# Reshaping a nanobody against a Tsi6 family immunity protein

The target, a Tsi6 family immunity protein from an unclassified Microbulbifer: MNYSDVEDCADRALEAVVGLESKHGKSPVLESIKNQMIFVRDNARVGKNPVDELPDGKSFTFGILSSREFASPEELLVKEKLNRVARLLF

The starting binder, a nanobody of 124 residues: QVQLVESGGGLVQPGGSLRLSCAASGFTKRGNILGWFRQDPGKEREFVAALAWGEGDTAYADSVKGRFTISRDNAKNTLYLQMNNPKPEDTAVYYCARHRRGVFLDGEERFAYWGQGTQVTVSS

Co-folded model of the target and the binder:
């Protein structure tokens, strides 16, 4: 795993989700995705594999949530950023 | 040992219904995303639906939205795919699949464990 790339990719995805939030308002889905990107970024920043650090019984759901909820052209661009994070994690 | 065993495939008429089951054993389901994929002969596997077991979140391929429903029975350790209003293009081998920690489905086959598949044939 390239931790610098994971950190940068997660931070860019986080910025994009915050941008959606600023334009369209807060939601439980956006809050969840933000928290997952913060978790990924912060663990990668200190050289920890975010997949290994996830608490037992938890899953990364940002892919499922964005697949379900993101449909507009703007949202699909953010979904692609999230997909890049997923590809680096696995 | 992780096992995923599909059942419930068969012949169905267009507009009818069919429910597929996936008996999941050998792992703690929480912390996993389980899903359904399908494959026509000579083609790559296609994503159908996914469910985060613990969180309950679901997603569907556009081709099945509004017709198929993914669900689970926690007590029976079983994942389901309810196929309503199937079409001839839904004819395929259907596979149950598992991804630990449950990262996104971008159309790639990144699920670590797969069942043997069950044939669904929608008559023309």
């Amino acid at each position: 795993m390239n931790y610098s790339d994971v950190e940068d990719c997660a931070d860019r995805a986080l910025e994009a989700v915050v941008g959606l939030e600023s334009k369209h308002g807060k939601s439980p889905v956006l809050e969840s995705i933000k928290n997952q990107m913060i978790f990924v970024r912060d663990n990668a920043r200190v050289g920890k594999n975010p997949v290994d650090e996830l608490p037992d019984g938890k899953s990364f759901t940002f892919g499922i949530l964005s697949s379900r909820e993101f449909a507009s052209p703007e949202e699909l661009l953010v979904k692609e950023k999230l997909n890049r994070v997923a590809r680096l994690l696995f | 040992q992780v096992q995923l065993v599909e059942s419930g495939g068969g012949l169905v008429q267009p507009g009818g219904s069919l429910r597929l089951s996936c008996a999941a054993s050998g792992f703690t389901k929480r912390g996993n995303i389980l899903g359904w994929f399908r494959q026509d002969p000579g083609k790559e596997r296609e994503f159908v639906a996914a469910l985060a077991w613990g969180e309950g979140d679901t997603a569907y391929a556009d081709s099945v939205k509004g017709r198929f429903t993914i669900s689970r029975d926690n007590a029976k350790n079983t994942l389901y795919l309810q196929m309503n209003n199937p079409k001839p293009e839904d004819t395929a081998v259907y596979y149950c699949a598992r991804h630990r920690r449950g990262v996104f489905l971008d159309g790639e086959e990144r699920f670590a464990y797969w069942g043997q598949g069950t044939q669904v044939t929608v008559s023309s």

The site on the target includes a loop running through Gly57, Lys58, Ser59 and Phe60, the helix that follows with Gly63, Ile64 and Arg68, and a mostly helical stretch from Asn83 to Phe90. The nanobody meets it with its three binding loops, CDR1, CDR2 and CDR3. Residues are numbered sequentially along each chain, not by an antibody scheme.

All structures and binding effects here are computed, not measured. Each round tests replacements against the baseline, meaning the best design so far.

## Round 1: E55Q and R110Y

Problem: Is E55Q together with R110Y harmful or helpful to the complex?

Solution: Helpful, by prediction, and both enter the baseline. In CDR2, Gln55 keeps the glutamate's hydrogen bond to the backbone of target Ser59 and its contact with Thr61, and now rests against target Lys58. In CDR3, Tyr110 lies against target Phe90, which the arginine only grazes. Binder Arg30 also gains a salt bridge to target Asp52. Pairing aromatic rings may help, but neither replacement is tested alone.

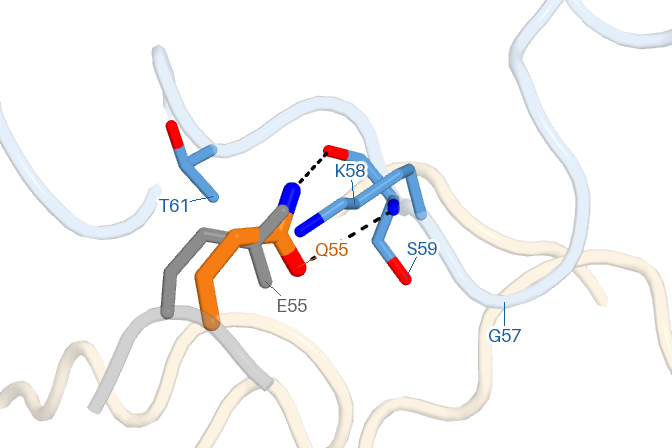
E55Q, with the old side chain in gray, the new one in orange, and target Gly57, Lys58, Ser59 and Thr61 in blue. Only one of the repeated predictions is pictured each time, with dashes for its possible hydrogen bonds; only those that persist from model to model count as bonds in the text.

## Round 2: G102P

Problem: I need a binder at least as good as the baseline. Does G102P clear that bar?

Solution: Yes, it is predicted to surpass it, and is carried forward. Gly102 in CDR3 makes a backbone hydrogen bond to target Phe60. Proline keeps that bond and adds contacts with target Val51, Leu54 and Ser59, although binder Asn32 loses its hydrogen bond to that serine. The ring plausibly covers a nonpolar patch that glycine leaves open, and may also stiffen the loop.

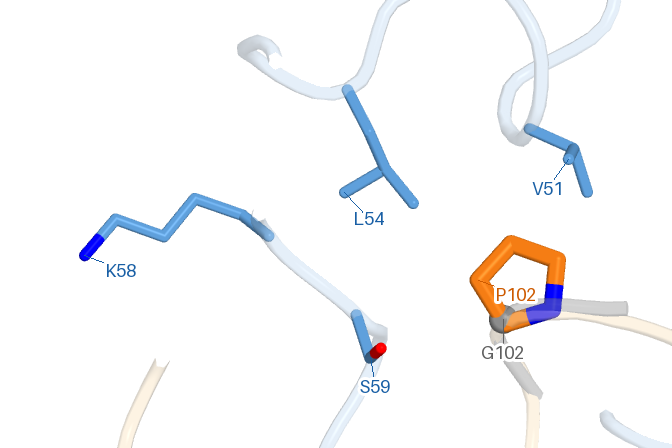
G102P beside target Val51, Leu54, Lys58 and Ser59.

## Round 3: G31Y and A52P

Problem: Can the variant with G31Y and A52P out-bind the baseline?

Solution: No, its computed binding falls short, so the baseline stands. Gly31 in CDR1 has a backbone hydrogen bond to target Lys58, whereas Tyr31 makes no lasting contact. Pro52 in CDR2 meets target Ile64 more fully than alanine does, but binder Gln55 loses touch with target Thr61. Either the bulky tyrosine or the rigid proline could be disturbing the fit.

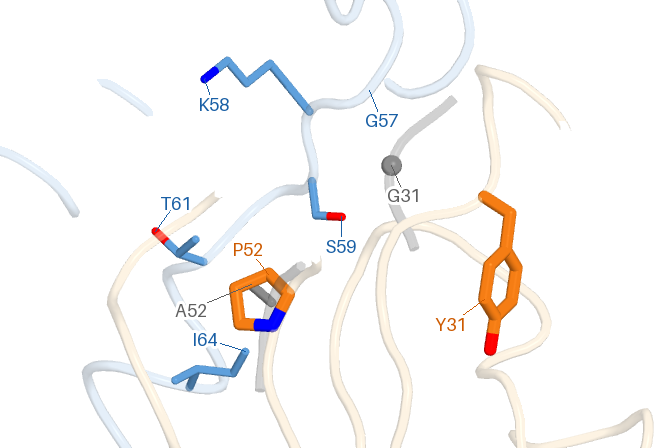
G31Y and A52P with target Gly57, Lys58, Ser59, Thr61 and Ile64.

## Round 4: T28S

Problem: Would T28S be a gain or a loss for binding?

Solution: Neither, as modelled, and it is not adopted. Neither threonine nor serine at this CDR1 position holds on to the target, so the missing methyl group probably matters little. A new contact between binder Val103 and target Phe90 brings no evident benefit.

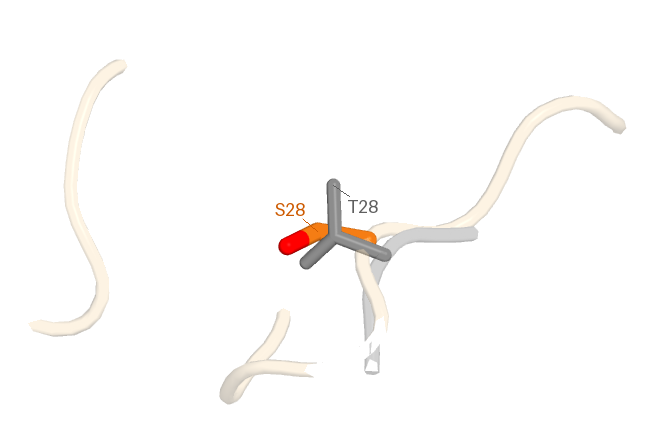
T28S, with no target residue near enough to be drawn.

## Round 5: I33M and L105D

Problem: With I33M and L105D, is binding tightened or loosened?

Solution: Greatly loosened, by the look of the prediction, and both are dropped. Leu105 in CDR3 nestles among target Asn83, Ala86, Arg87 and Phe90. Aspartate gives all this up for a hydrogen bond to target Ser67. In CDR1, Met33 retains the isoleucine's contact with target Ile64 but not Ser59. The nanobody shifts on the site, and its Asp57 loses a salt bridge to target Arg68. Putting a charge in place of a nonpolar anchor is a likely cause, though the methionine may contribute.

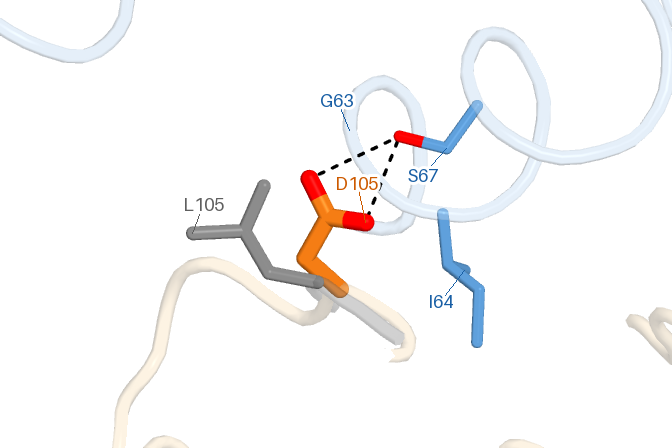
L105D near target Gly63, Ile64 and Ser67, with the old binder laid onto the new pose.

## Round 6: R101Y

Problem: Predict the consequence of R101Y for target engagement.

Solution: No real change is expected, so Arg101 stays in CDR3. The arginine touches target Val51 and Phe90 and hydrogen-bonds to the backbone of Leu89, while tyrosine keeps only the Phe90 contact. Binder His99 and Arg100 let go of that same ring as binder Val103 reaches it. These exchanges may roughly cancel.

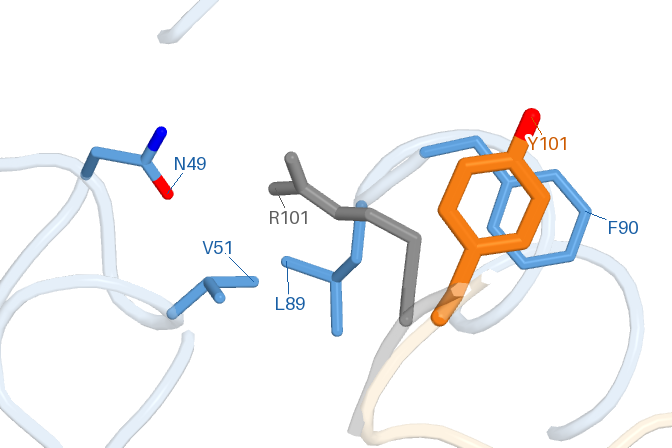
R101Y with target Asn49, Val51, Leu89 and Phe90.

## Round 7: D57E

Problem: Is D57E harmful or helpful to the complex?

Solution: Neither; it is computed to be roughly neutral, and Asp57 remains. Both acids at this CDR2 position touch target Leu65 and form a salt bridge with Arg68. The longer glutamate also reaches target Thr61. The charge pairing apparently accepts either length.

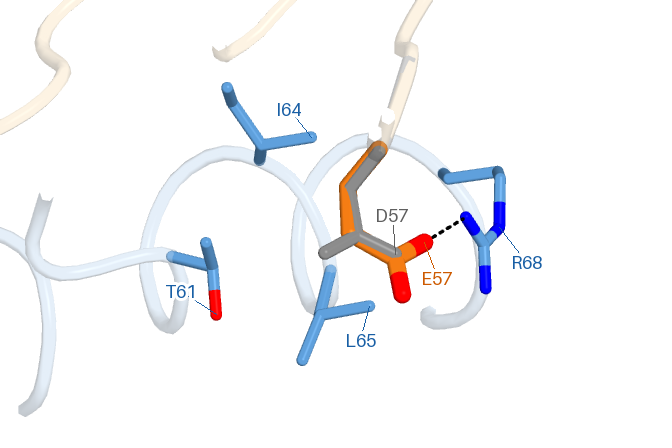
D57E beside target Thr61, Ile64, Leu65 and Arg68.

## Round 8: F104S

Problem: I need to at least match the baseline. Does F104S clear that bar?

Solution: No, it is predicted to fall far short, and is discarded. Phe104 in CDR3 lies against target Gly63 and Ile64. Glycine has no side chain, so it leaves room on a helix for a broad ring, and small, polar serine probably cannot fill that room. The variant cannot be placed reliably on the target, so its contacts are unknown.

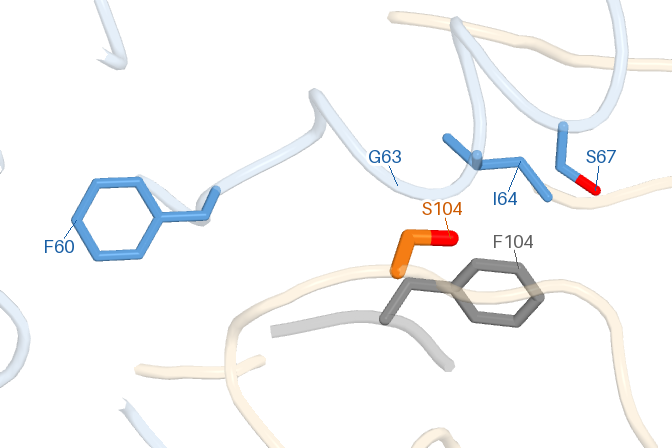
F104S with target Phe60, Gly63, Ile64 and Ser67.

## Round 9: G54T and A59N

Problem: Can the variant with G54T and A59N out-bind the baseline?

Solution: No, the prediction is a tie, and neither CDR2 replacement is kept. Binder Thr54 hydrogen-bonds to the backbone of target Gly57, which the original glycine only brushes. Binder Asn59 keeps the alanine's contact with target Ile64 and extends to Ser67 and Arg68. Polar groups must shed water to join an interface, which may offset the added contacts.

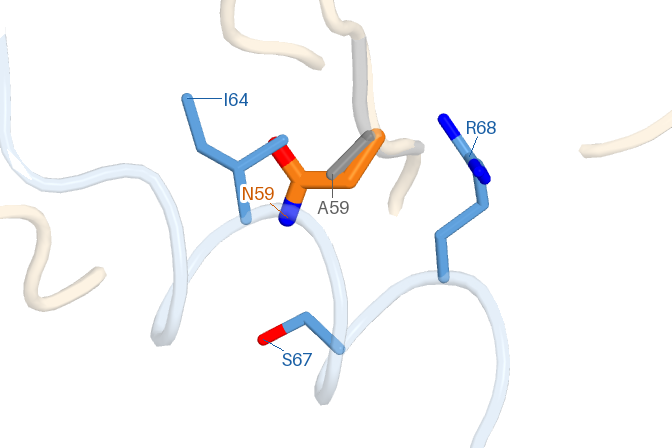
A59N beside target Ile64, Ser67 and Arg68.

## Round 10: F104T

Problem: Would F104T be a gain or a loss for binding?

Solution: A large predicted loss, so Phe104 stays. Threonine still touches target Gly63 but trades Ile64 for Phe62. The effects spread: binder Asp57 loses its salt bridge to target Arg68, and binder Pro102 and Leu105 part from target Leu54 and Phe90, respectively. As with serine, a small polar side chain seems unable to seat CDR3 as the ring does.

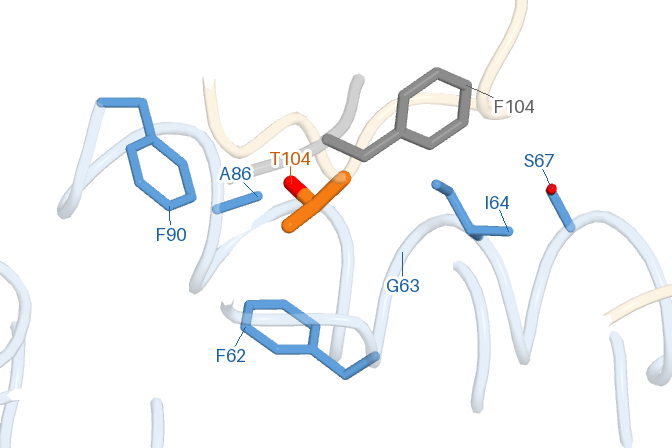
F104T with target Phe62, Gly63, Ile64, Ser67, Ala86 and Phe90.

## Round 11: F104L and L105N

Problem: With F104L and L105N, is binding tightened or loosened?

Solution: Much loosened, as modelled, and the baseline holds. Binder Leu104 keeps target Ile64 and gains a backbone hydrogen bond to Phe60, but leaves Gly63. Binder Asn105 exchanges the leucine's broad contact for a hydrogen bond to target Asn83. The salt bridge to target Arg68 again disappears. Reduced nonpolar coverage probably explains the result, though the share of each replacement is unknown.

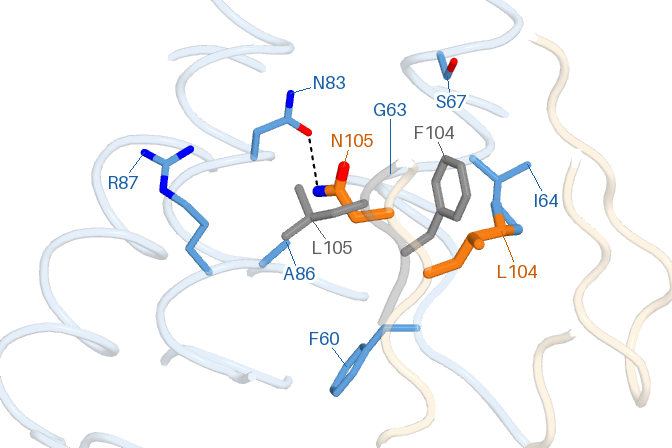
F104L and L105N among target Phe60, Gly63, Ile64, Ser67, Asn83, Ala86 and Arg87.

## Round 12: N32Q

Problem: Predict the consequence of N32Q for target engagement.

Solution: Engagement is expected to stay about the same, so Asn32 remains in CDR1. With glutamine, a glancing contact with target Ser59 becomes a hydrogen bond through the binder's backbone. Binder Gly31 and Arg101, however, lose their hydrogen bonds to target Lys58 and Leu89, respectively, which may cancel any benefit.

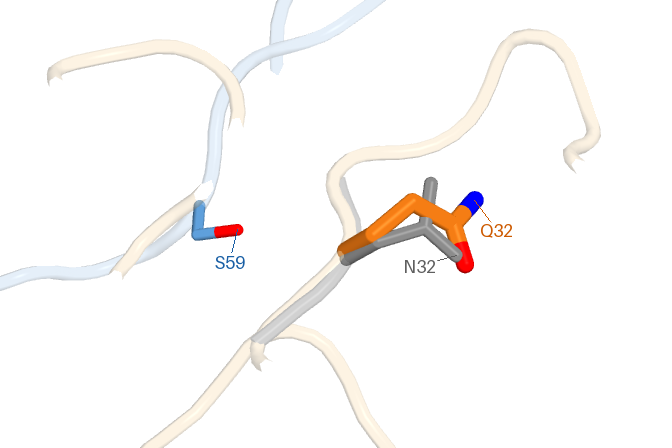
N32Q beside target Ser59.

## Round 13: K29R

Problem: Is K29R harmful or helpful to the complex?

Solution: Roughly neutral in the computation, and Lys29 stays. Arginine preserves this CDR1 position's backbone hydrogen bond to target Gly57 and adds a salt bridge to target Asp56. Salt bridges exposed to water often contribute little, which may be the case here.

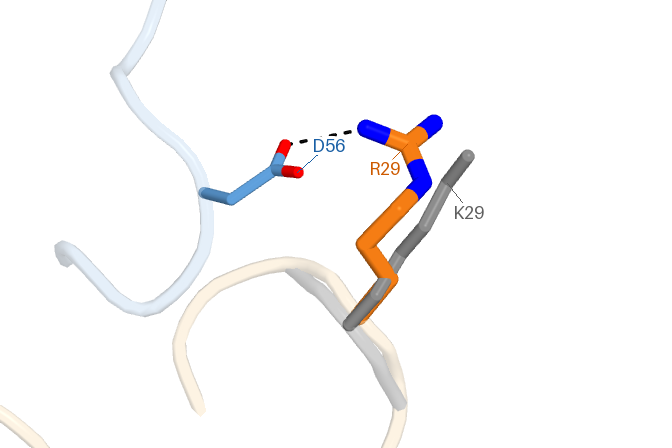
K29R beside target Asp56.

## Round 14: K29S and R101S

Problem: I need a binder no worse than the baseline. Does K29S with R101S qualify?

Solution: Yes, it is predicted to match the baseline, though it does not displace it. Binder Ser29 keeps the backbone bond to target Gly57, which seems indifferent to the side chains tried. Binder Ser101 still touches target Phe90 but gives up Val51 and Leu89. Elsewhere, binder Lys65 gains a hydrogen bond to target Ser67, and binder Leu105 leaves target Phe90. Neither removed charge appears essential.

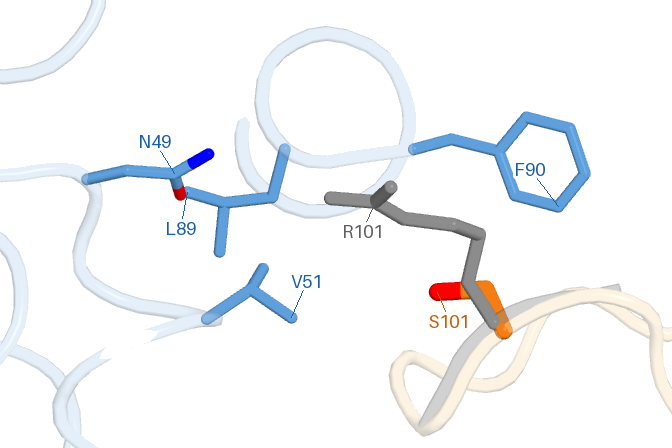
R101S with target Asn49, Val51, Leu89 and Phe90.

## Round 15: H99A

Problem: Can the H99A variant out-bind the baseline?

Solution: Yes, by prediction it can, and it becomes the baseline. His99 in CDR3 leans on target Phe90, whereas alanine has no persistent target contact. Binder Val103 switches from target Phe60 to Phe90, binder Asn32 regains its hydrogen bond to target Ser59, and binder Arg101 loses its bond to target Leu89. The smaller residue may let its neighbours settle, but the contacts do not clearly explain the gain.

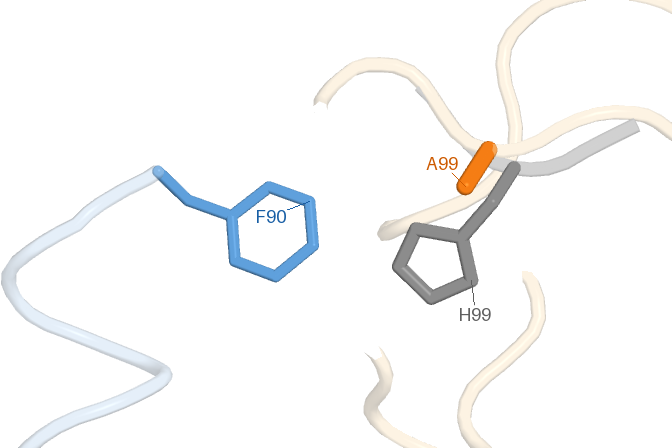
H99A beside target Phe90.

## Round 16: T58S

Problem: Would T58S be a gain or a loss for binding?

Solution: Neither is predicted, and Thr58 stays. Threonine and serine at this CDR2 position both merely skim target Ile64 and Arg68, so the methyl group seems to do little.

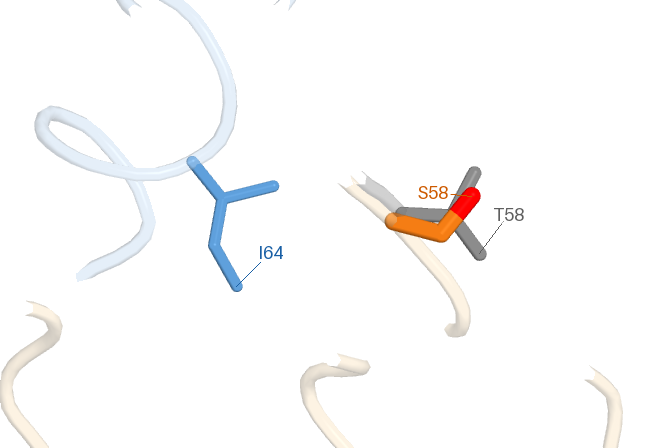
T58S beside target Ile64.

## The resulting design

The best design carries E55Q, H99A, G102P and R110Y, and is predicted to bind far better than the starting nanobody.

Its sequence: QVQLVESGGGLVQPGGSLRLSCAASGFTKRGNILGWFRQDPGKEREFVAALAWGQGDTAYADSVKGRFTISRDNAKNTLYLQMNNPKPEDTAVYYCARARRPVFLDGEEYFAYWGQGTQVTVSS

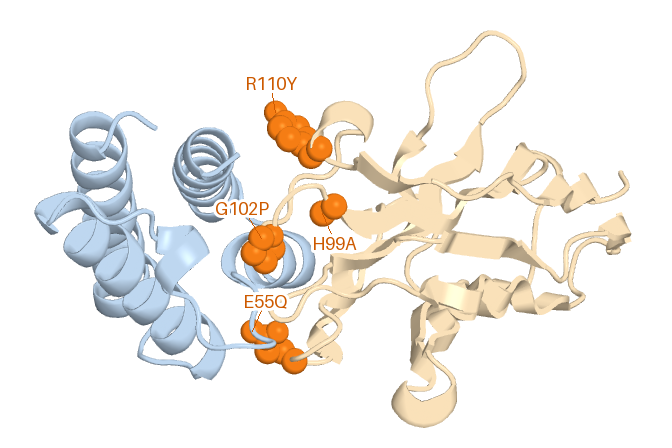
The whole final complex, with the target in pale blue, the binder in pale orange and the side chains that differ from the start as orange spheres.

## What does this target want from a binder?

The predictions favor a nonpolar core in CDR3. Binder Pro102 covers target Val51 and Leu54, binder Phe104 lies over target Gly63 and Ile64, and binder Val103 and Leu105 meet the surface around target Ala86 and Phe90. Single replacements support proline at 102, a large ring at 104 and a small residue at 99. The case for Leu105, like that for Gln55 and Tyr110, rests on paired replacements.

Around this core, the favored designs keep CDR1 backbone hydrogen bonds to the target loop from Gly57 to Ser59, and an acid of either length at binder position 57 facing target Arg68. Binder positions 28, 29, 32, 54, 58, 59 and 101 tolerate the replacements tried, and extra polar contacts there bring no clear predicted gain.

The predictions argue most strongly against small polar residues at binder position 104. With less certainty about the individual cause, they also disfavor polar or charged residues at 105, and tyrosine at 31 combined with proline at 52.